# Antibody substitutions against an Lrp/AsnC ligand binding domain

The target is an Lrp/AsnC ligand binding domain-containing protein from Phyllobacteriaceae, possibly represented here by a single domain. The binder is an antibody Fv, numbered sequentially along each chain. Every structure and outcome below is computed, and none comes from experiment.

Target sequence: MKPVFVQLRCQPGKTYEVADALYKREIASELYSTSGDYDLLLKVYIEDGVDVGKFINDNVANIPGIVRSLTTLTFRAF

Starting design: VH: QVQLQQSGPELVRPGVSVKISCKGSGYDSKKSFTHWVKQSHAESLEWIGVILAARDYINYNQKFKDKATMTVDISSSTAYLELARLTSEDSAIYYCARKDPGPPMYRYWGQGTLVTVSS VL: DIVMTQTPKFLLVSAGDKVTITCKASQSVGSNLTWYQQKPGQSPKLLIYYSDIRAAGVPDRFTGSGYGTDFTFTISTVQAEDLAVYFCQQNVEGPRTFGGGTKVEIK

This is the structural model for those sequences.
């Protein structure tokens, strides 16, 4: 099982609300506030056979306060 | 391999409190959510709440917030459920279950702890 | 709270029969719907998660489908060992809630 990383840009003042929602959905393995073009970096484990796009749409992208997201798949841990 | 071992059955009088333990082994529990579930009879499962000790995260079902108290001892990988001022309605099997972050499933379940409240 | 309505409550079937159990959510849960099996005297066991994904080691006769509010669990050819209570659960928000269970007995 390999991690998927999601960077989230949040509406001004909504970052903590989005982070709280991610924890309440119990999907965040790790979650960090970040500098730069995105406000949050989410690490989530998605089991083989689960459609990643559907999972992100159902559990992440529908949270109020998210402006945009960037999903990064991983292939190998070193 | 992950295993959840719960404390043994409890037979108690009304008005007493009971504290149930759920000891985990096989993996680091810091990233796992511990859920508690009440089974009053064969066709009744009720979610009590969830705790993640590493982040001081705790969420109770409102039905149980005045009845149940969840805690975790990280050093022993043991979760606890305390039930206060027991009545006959609290007689049930209580399960701990663990969920890793991700898809909505309880991968690991304890064997259950029978609590019987008798007069 | 999301109410999970599970039907039927009871099925008496013969080995080899097809079993169909439905679970309806009072509001959309997307694909966040899980099916558990609980054999007599045992803890619940994960069968199907994320609506249609079989857990490791679960036989092919167990399938799930659905999205949003309407979900179906099927045992294509029931075996004697499938005698159990089956539960659906949503785990998307608020108090996590279970269906009322379906007791399956084999005659």
């Amino acid at each position: 099982m390999k991690p998927v990383f999601v960077q989230l840009r949040c509406q001004p003042g909504k970052t903590y609300e989005v982070a709280d929602a991610l924890y309440k959905r119990e999907i965040a393995s790790e979650l960090y506030s970040t500098s730069g073009d995105y406000d949050l970096l989410l690490k989530v484990y998605i089991e083989d056979g689960v459609d990643v796009g559907k999972f992100i749409n159902d559990n992440v992208a529908n949270i109020p306060g998210i402006v945009r997201s960037l999903t990064t798949l991983t292939f190998r841990a070193f | 391999q992950v295993q959840l071992q719960q404390s043994g059955p409890e037979l108690v009088r009304p008005g007493v409190s009971v504290k149930i333990s759920c000891k985990g082994s096989g993996y680091d529990s810091k990233k796992s959510f511990t859920h508690w579930v009440k089974q009053s009879h064969a066709e009744s499962l009720e979610w009590i709440g969830v705790i993640l000790a590493a982040r001081d995260y705790i969420n109770y079902n409102q039905k149980f917030k005045d009845k149940a108290t969840m805690t975790v001892d990280i050093s022993s990988s043991t979760a606890y459920l305390e039930l206060a001022r027991l009545t006959s309605e609290d007689s049930a099997i209580y399960y701990c279950a663990r969920k890793d972050p991700g898809p909505p499933m309880y991968r690991y379940w304890g064997q259950g702890t029978l609590v019987t409240v008798s007069s | 709270d999301i109410v999970m309505t599970q039907t039927p409550k009871f099925l008496l079937v013969s080995a080899g029969d097809k079993v169909t159990i439905t679970c309806k959510a009072s509001q959309s849960v997307g694909s966040n719907l899980t099916w558990y099996q609980q054999k007599p005297g045992q803890s619940p066991k994960l069968l199907i998660y994320y609506s249609d994904i079989r857990a490791a080691g679960v036989p092919d006769r167990f399938t799930g489908s659905g999205y949003g509010t309407d979900f179906t669990f099927t045992i294509s050819t029931v075996q004697a060992e499938d005698l159990a209570v089956y539960f659906c659960q949503q785990n998307v928000e608020g108090p996590r809630t279970f269906g009322g269970g379906t007791k399956v007995e084999i005659k």

The site on the target spans helical residues Y23 to R25, K54, F55, D58 and N59, strand residues S29 and Y45, and loop residues M1, E26 to A28, E47, G49 and V50. Each design makes one substitution in the best design so far and is compared with it.

## Light S31T

What happens when this CDR-L1 serine becomes threonine?

Predicted binding is reduced. Serine hydrogen-bonds to target K54, whereas the threonine design cannot be placed reliably on the target. The hydroxyl survives, so the added methyl may be hard to accommodate, but there are no dependable contacts to confirm this.

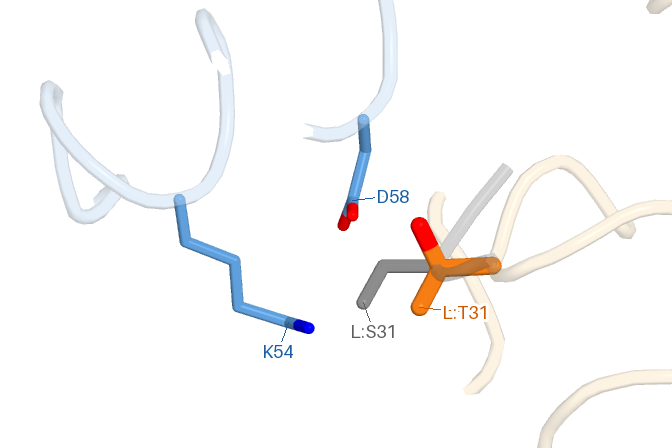
Light S31T near target K54 and D58, with the old side chain gray, the new one orange and target residues blue. Only one of the repeated predictions is pictured each time, with dashes for its possible hydrogen bonds; the text goes by what most predictions agree on, which may be fewer bonds.

## Light Y50W

How does tryptophan compare with tyrosine in CDR-L2?

Light Y50W is inferior by the score. Both rings rest against target V50 and F55, but only tyrosine hydrogen-bonds to target D58 and the backbone of K54 and F55. Heavy P103 also loses contact with target F55. The tyrosine hydroxyl seems to supply something a larger ring cannot replace.

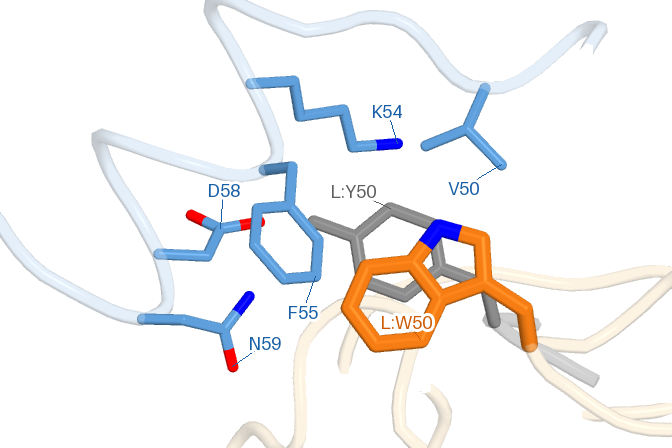
Light Y50W with target V50, K54, F55, D58 and N59.

## Light V92W

What does a large aromatic side chain do in CDR-L3?

It reduces predicted binding. Valine only grazes target R25, while tryptophan packs against it, and the heavy chain gains contacts with target Y23 and L31. However, light Y50 loses its hydrogen bond to the target F55 backbone, and light Y67 loses hold of target K54 and D58. The bulk may shift the antibody, costing more than it gains.

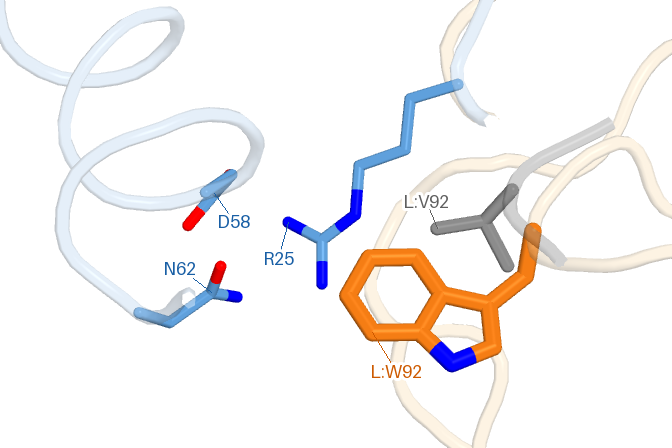
Light V92W with target R25, D58 and N62.

## Heavy Y57W

What follows from enlarging this CDR-H2 ring?

Predicted binding is essentially unchanged, so tyrosine stays. Tryptophan keeps the contact with target K24 and adds Y23, and heavy V50 now meets target E26. Meanwhile, the backbone hydrogen bond between heavy G102 and target E26 disappears, plausibly cancelling those gains.

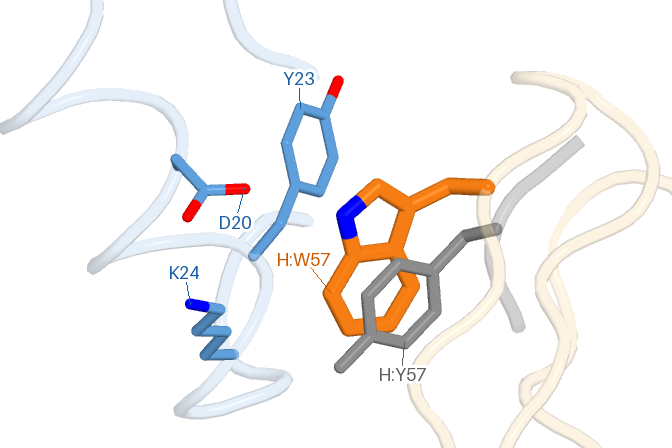
Heavy Y57W with target D20, Y23 and K24.

## Heavy F33E

How does glutamate fare in place of this CDR-H1 phenylalanine?

The design is inferior by the score. Phenylalanine lies against target E26, and with glutamate the model finds no trustworthy arrangement of the complex. Losing the ring while setting one negative charge beside another is a likely cause.

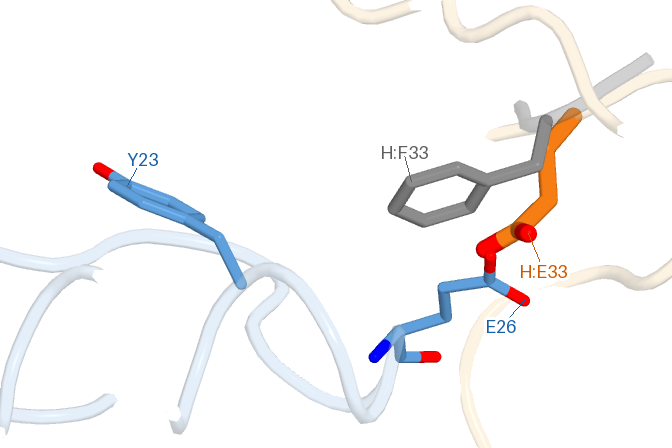
Heavy F33E with target Y23 and E26.

## Heavy F33Y

And if the same position takes tyrosine?

Predicted binding stays about level, and phenylalanine is retained. Either ring packs against target E26, and the hydroxyl adds no hydrogen bond to the target. Light S31 loses its bond to target K54, and light Y50 its bonds to target D58 and the F55 backbone, with little apparent cost.

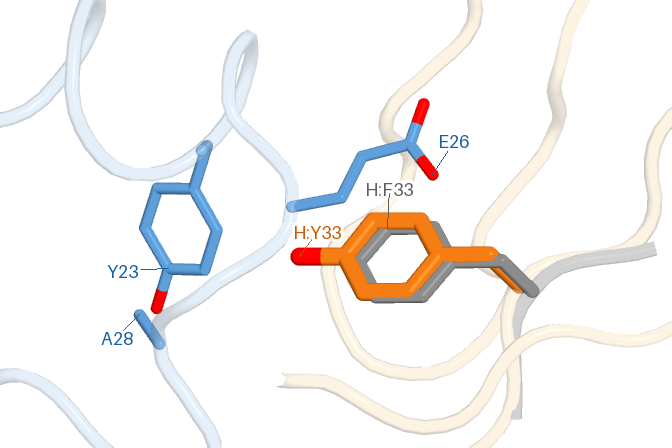
Heavy F33Y with target Y23, E26 and A28.

## Heavy M105Y

What is the effect of exchanging methionine for tyrosine in CDR-H3?

Predicted binding is improved, and the substitution is carried forward. Methionine only packs against target E47, while tyrosine also hydrogen-bonds to it. A hydroxyl suits a carboxylate, which probably outweighs the losses elsewhere: heavy P103 and the light Y50 hydrogen bond release target F55, and light S31 releases target K54.

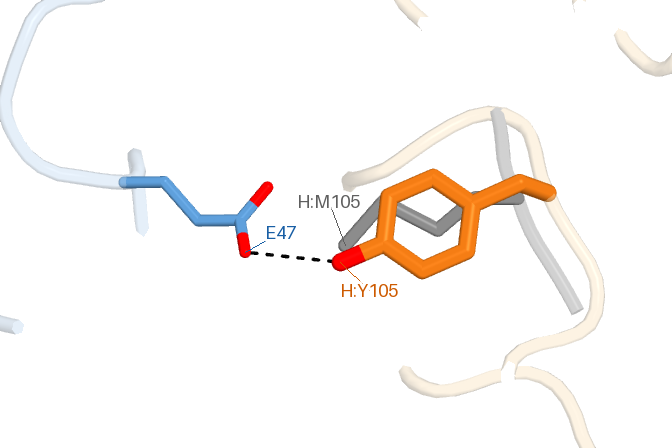
Heavy M105Y with target E47.

## Heavy P101I

What happens when this CDR-H3 proline becomes isoleucine?

The design is superior by the score and becomes the best so far. Proline touches target A28 and S29, whereas isoleucine sits against I27 and A28. Heavy R55 gains a hydrogen bond to the target A28 backbone, though light Y49 loses its bond to target E47. A branched hydrocarbon may fit this nonpolar stretch better, and removing proline may also let the loop adjust.

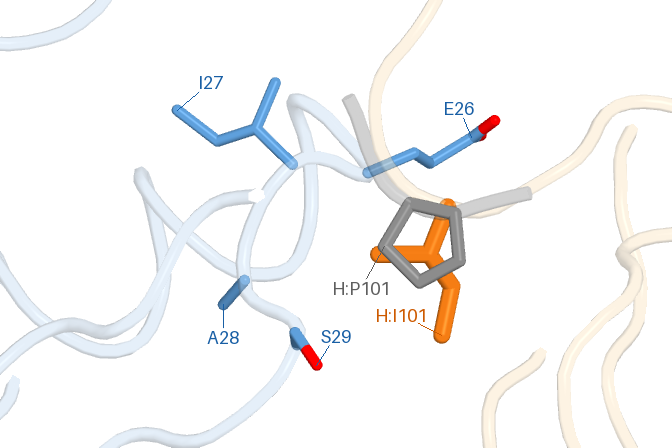
Heavy P101I with target E26, I27, A28 and S29.

## Light Y49R

How does arginine perform at this framework position?

It improves predicted binding and joins heavy Y105 and I101 in the best design so far. Tyrosine by now merely packs against target E47, but arginine forms a salt bridge with it. Light Y50 gains a hydrogen bond to the same glutamate. Complementary charge is the likely benefit.

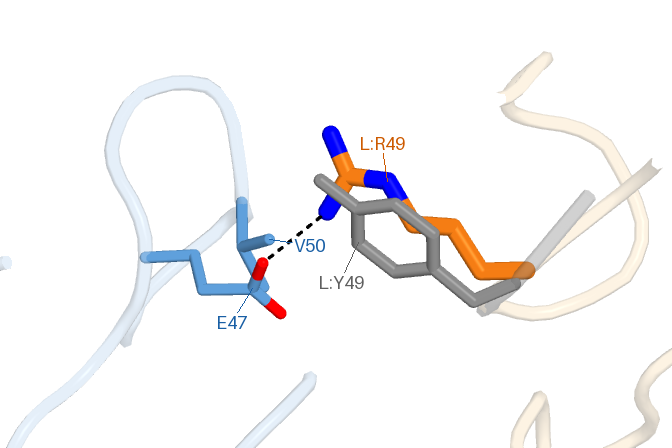
Light Y49R with target E47 and V50.

## Heavy F33Y in the updated design

What does this tyrosine do alongside the substitutions now in place?

This time predicted binding is reduced. The ring still lies against target E26, but heavy Y57 loses its contact with target K24. The contacts do not fully explain the difference from before, yet the result shows that a substitution's predicted effect can depend on its background.

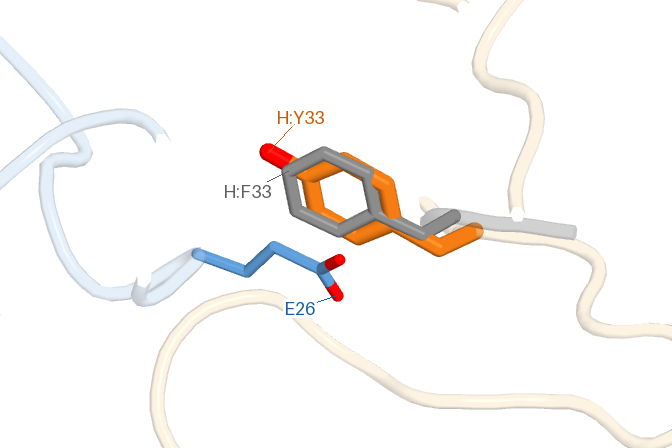
Heavy F33Y in the updated design, with target E26.

## Heavy P104L

What comes of replacing this CDR-H3 proline with leucine?

Predicted binding is greatly reduced. Proline has no consistent contact with the target, while leucine reaches target I27, and heavy R55 comes to rest against target Y23. Yet heavy K99 stops packing against target E26, and light Y50 loses its hydrogen bond to target E47. Proline may matter because it holds the loop in shape for its neighbors.

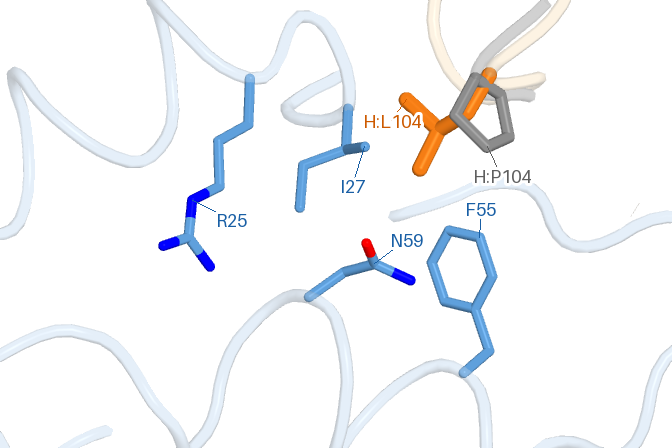
Heavy P104L with target R25, I27, F55 and N59.

## Heavy K99E

What does reversing this CDR-H3 charge do?

The design is far inferior by the score. Lysine packs against target E26, forms a salt bridge with it and hydrogen-bonds to its backbone. With glutamate, no convincing complex emerges, probably because attraction has turned into repulsion.

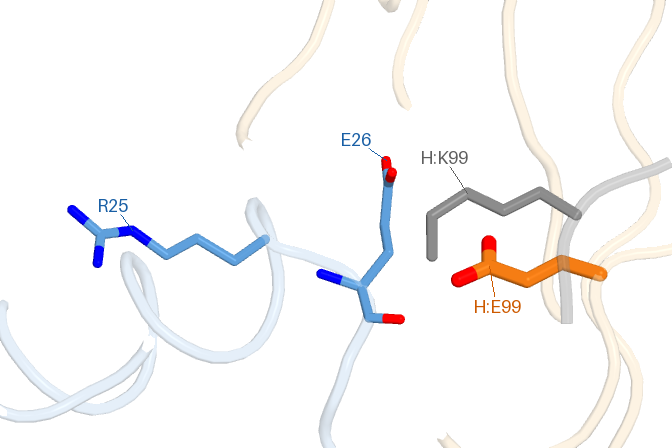
Heavy K99E with target R25 and E26.

## Heavy G102R

How does arginine compare with glycine in the middle of CDR-H3?

Predicted binding is sharply reduced. Glycine makes a backbone-to-backbone hydrogen bond with target E26, while the arginine design has no reliable placement. Such a close approach may leave no room for a long side chain, or may require glycine's flexibility, however attractive a positive charge near E26 looks.

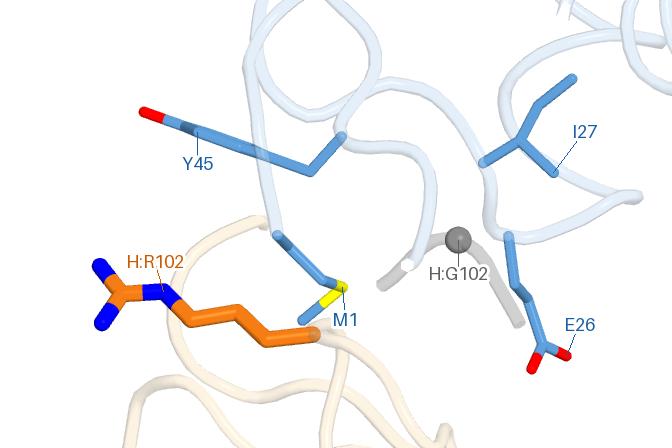
Heavy G102R laid onto the earlier design's pose, with target M1, E26, I27 and Y45.

## Light E93R

What follows from reversing this CDR-L3 charge?

Predicted binding is about the same, so glutamate remains. Its salt bridge with target R25 gives way to an arginine that packs against R25 despite their like charges, and light V92 loses its own contact there. Arginines can stack on one another, which may offset the missing salt bridge.

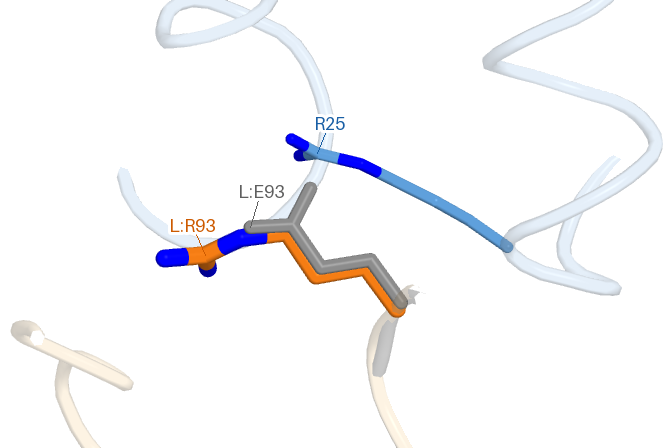
Light E93R with target R25.

## Light V92N

What happens when this CDR-L3 valine becomes asparagine?

The design is much inferior by the score. In the best design so far, valine packs against target R25, but asparagine only brushes target R25 and D58, and the light E93 salt bridge to R25 vanishes. Together with the tryptophan result, this suggests a preference for a compact nonpolar side chain. Losing the salt bridge is unlikely to be the whole cause, since light E93R tolerates that loss.

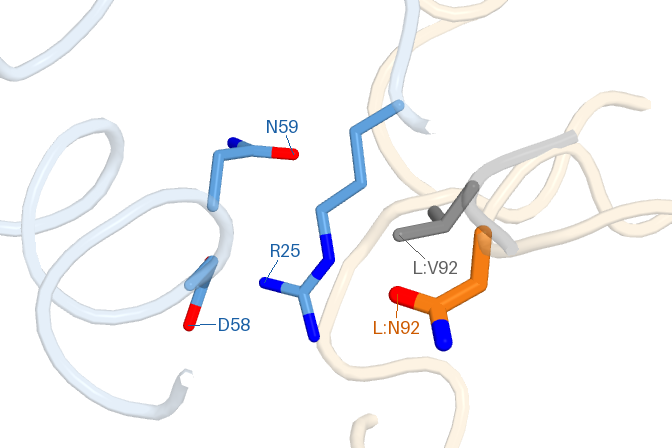
Light V92N with target R25, D58 and N59.

## The resulting design

The best design overall carries heavy M105Y, heavy P101I and light Y49R. Its predicted binding is greatly improved over the start, and its interface is modelled with confidence.

Final design: VH: QVQLQQSGPELVRPGVSVKISCKGSGYDSKKSFTHWVKQSHAESLEWIGVILAARDYINYNQKFKDKATMTVDISSSTAYLELARLTSEDSAIYYCARKDIGPPYYRYWGQGTLVTVSS VL: DIVMTQTPKFLLVSAGDKVTITCKASQSVGSNLTWYQQKPGQSPKLLIRYSDIRAAGVPDRFTGSGYGTDFTFTISTVQAEDLAVYFCQQNVEGPRTFGGGTKVEIK

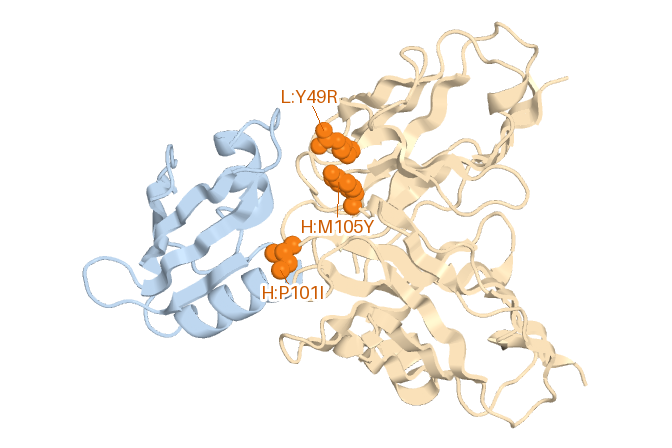
The whole final complex, with the target pale blue, the binder pale orange and side chains that differ from the start as orange spheres.

## What this target wants from a binder

The predictions favor surrounding target E26 and E47 with positive charges and hydrogen-bond donors. Target E26 takes salt bridges from heavy K99 and light R96, hydrogen bonds from heavy H35 and the G102 backbone, and packing from heavy F33. Target E47 takes salt bridges from light R49 and heavy R107, and hydrogen bonds from heavy Y105 and light Y50.

Nonpolar side chains are favored at heavy I101, against target I27 to S29, and at light V92, against target R25. Light Y50 also covers target V50 and F55, while light S31, N32 and Y67 provide hydrogen bonds to target D58 and N59. Heavy 57 and light 93 tolerate the alternatives tried, without gain.

The predictions argue against acidic residues beside target E26, replacing heavy G102 or P104, and adding bulk at light 31, 50 or 92. They also favor leaving heavy 33 as phenylalanine and keeping light 92 nonpolar. A new contact appears worthwhile only when it outweighs what it disturbs elsewhere.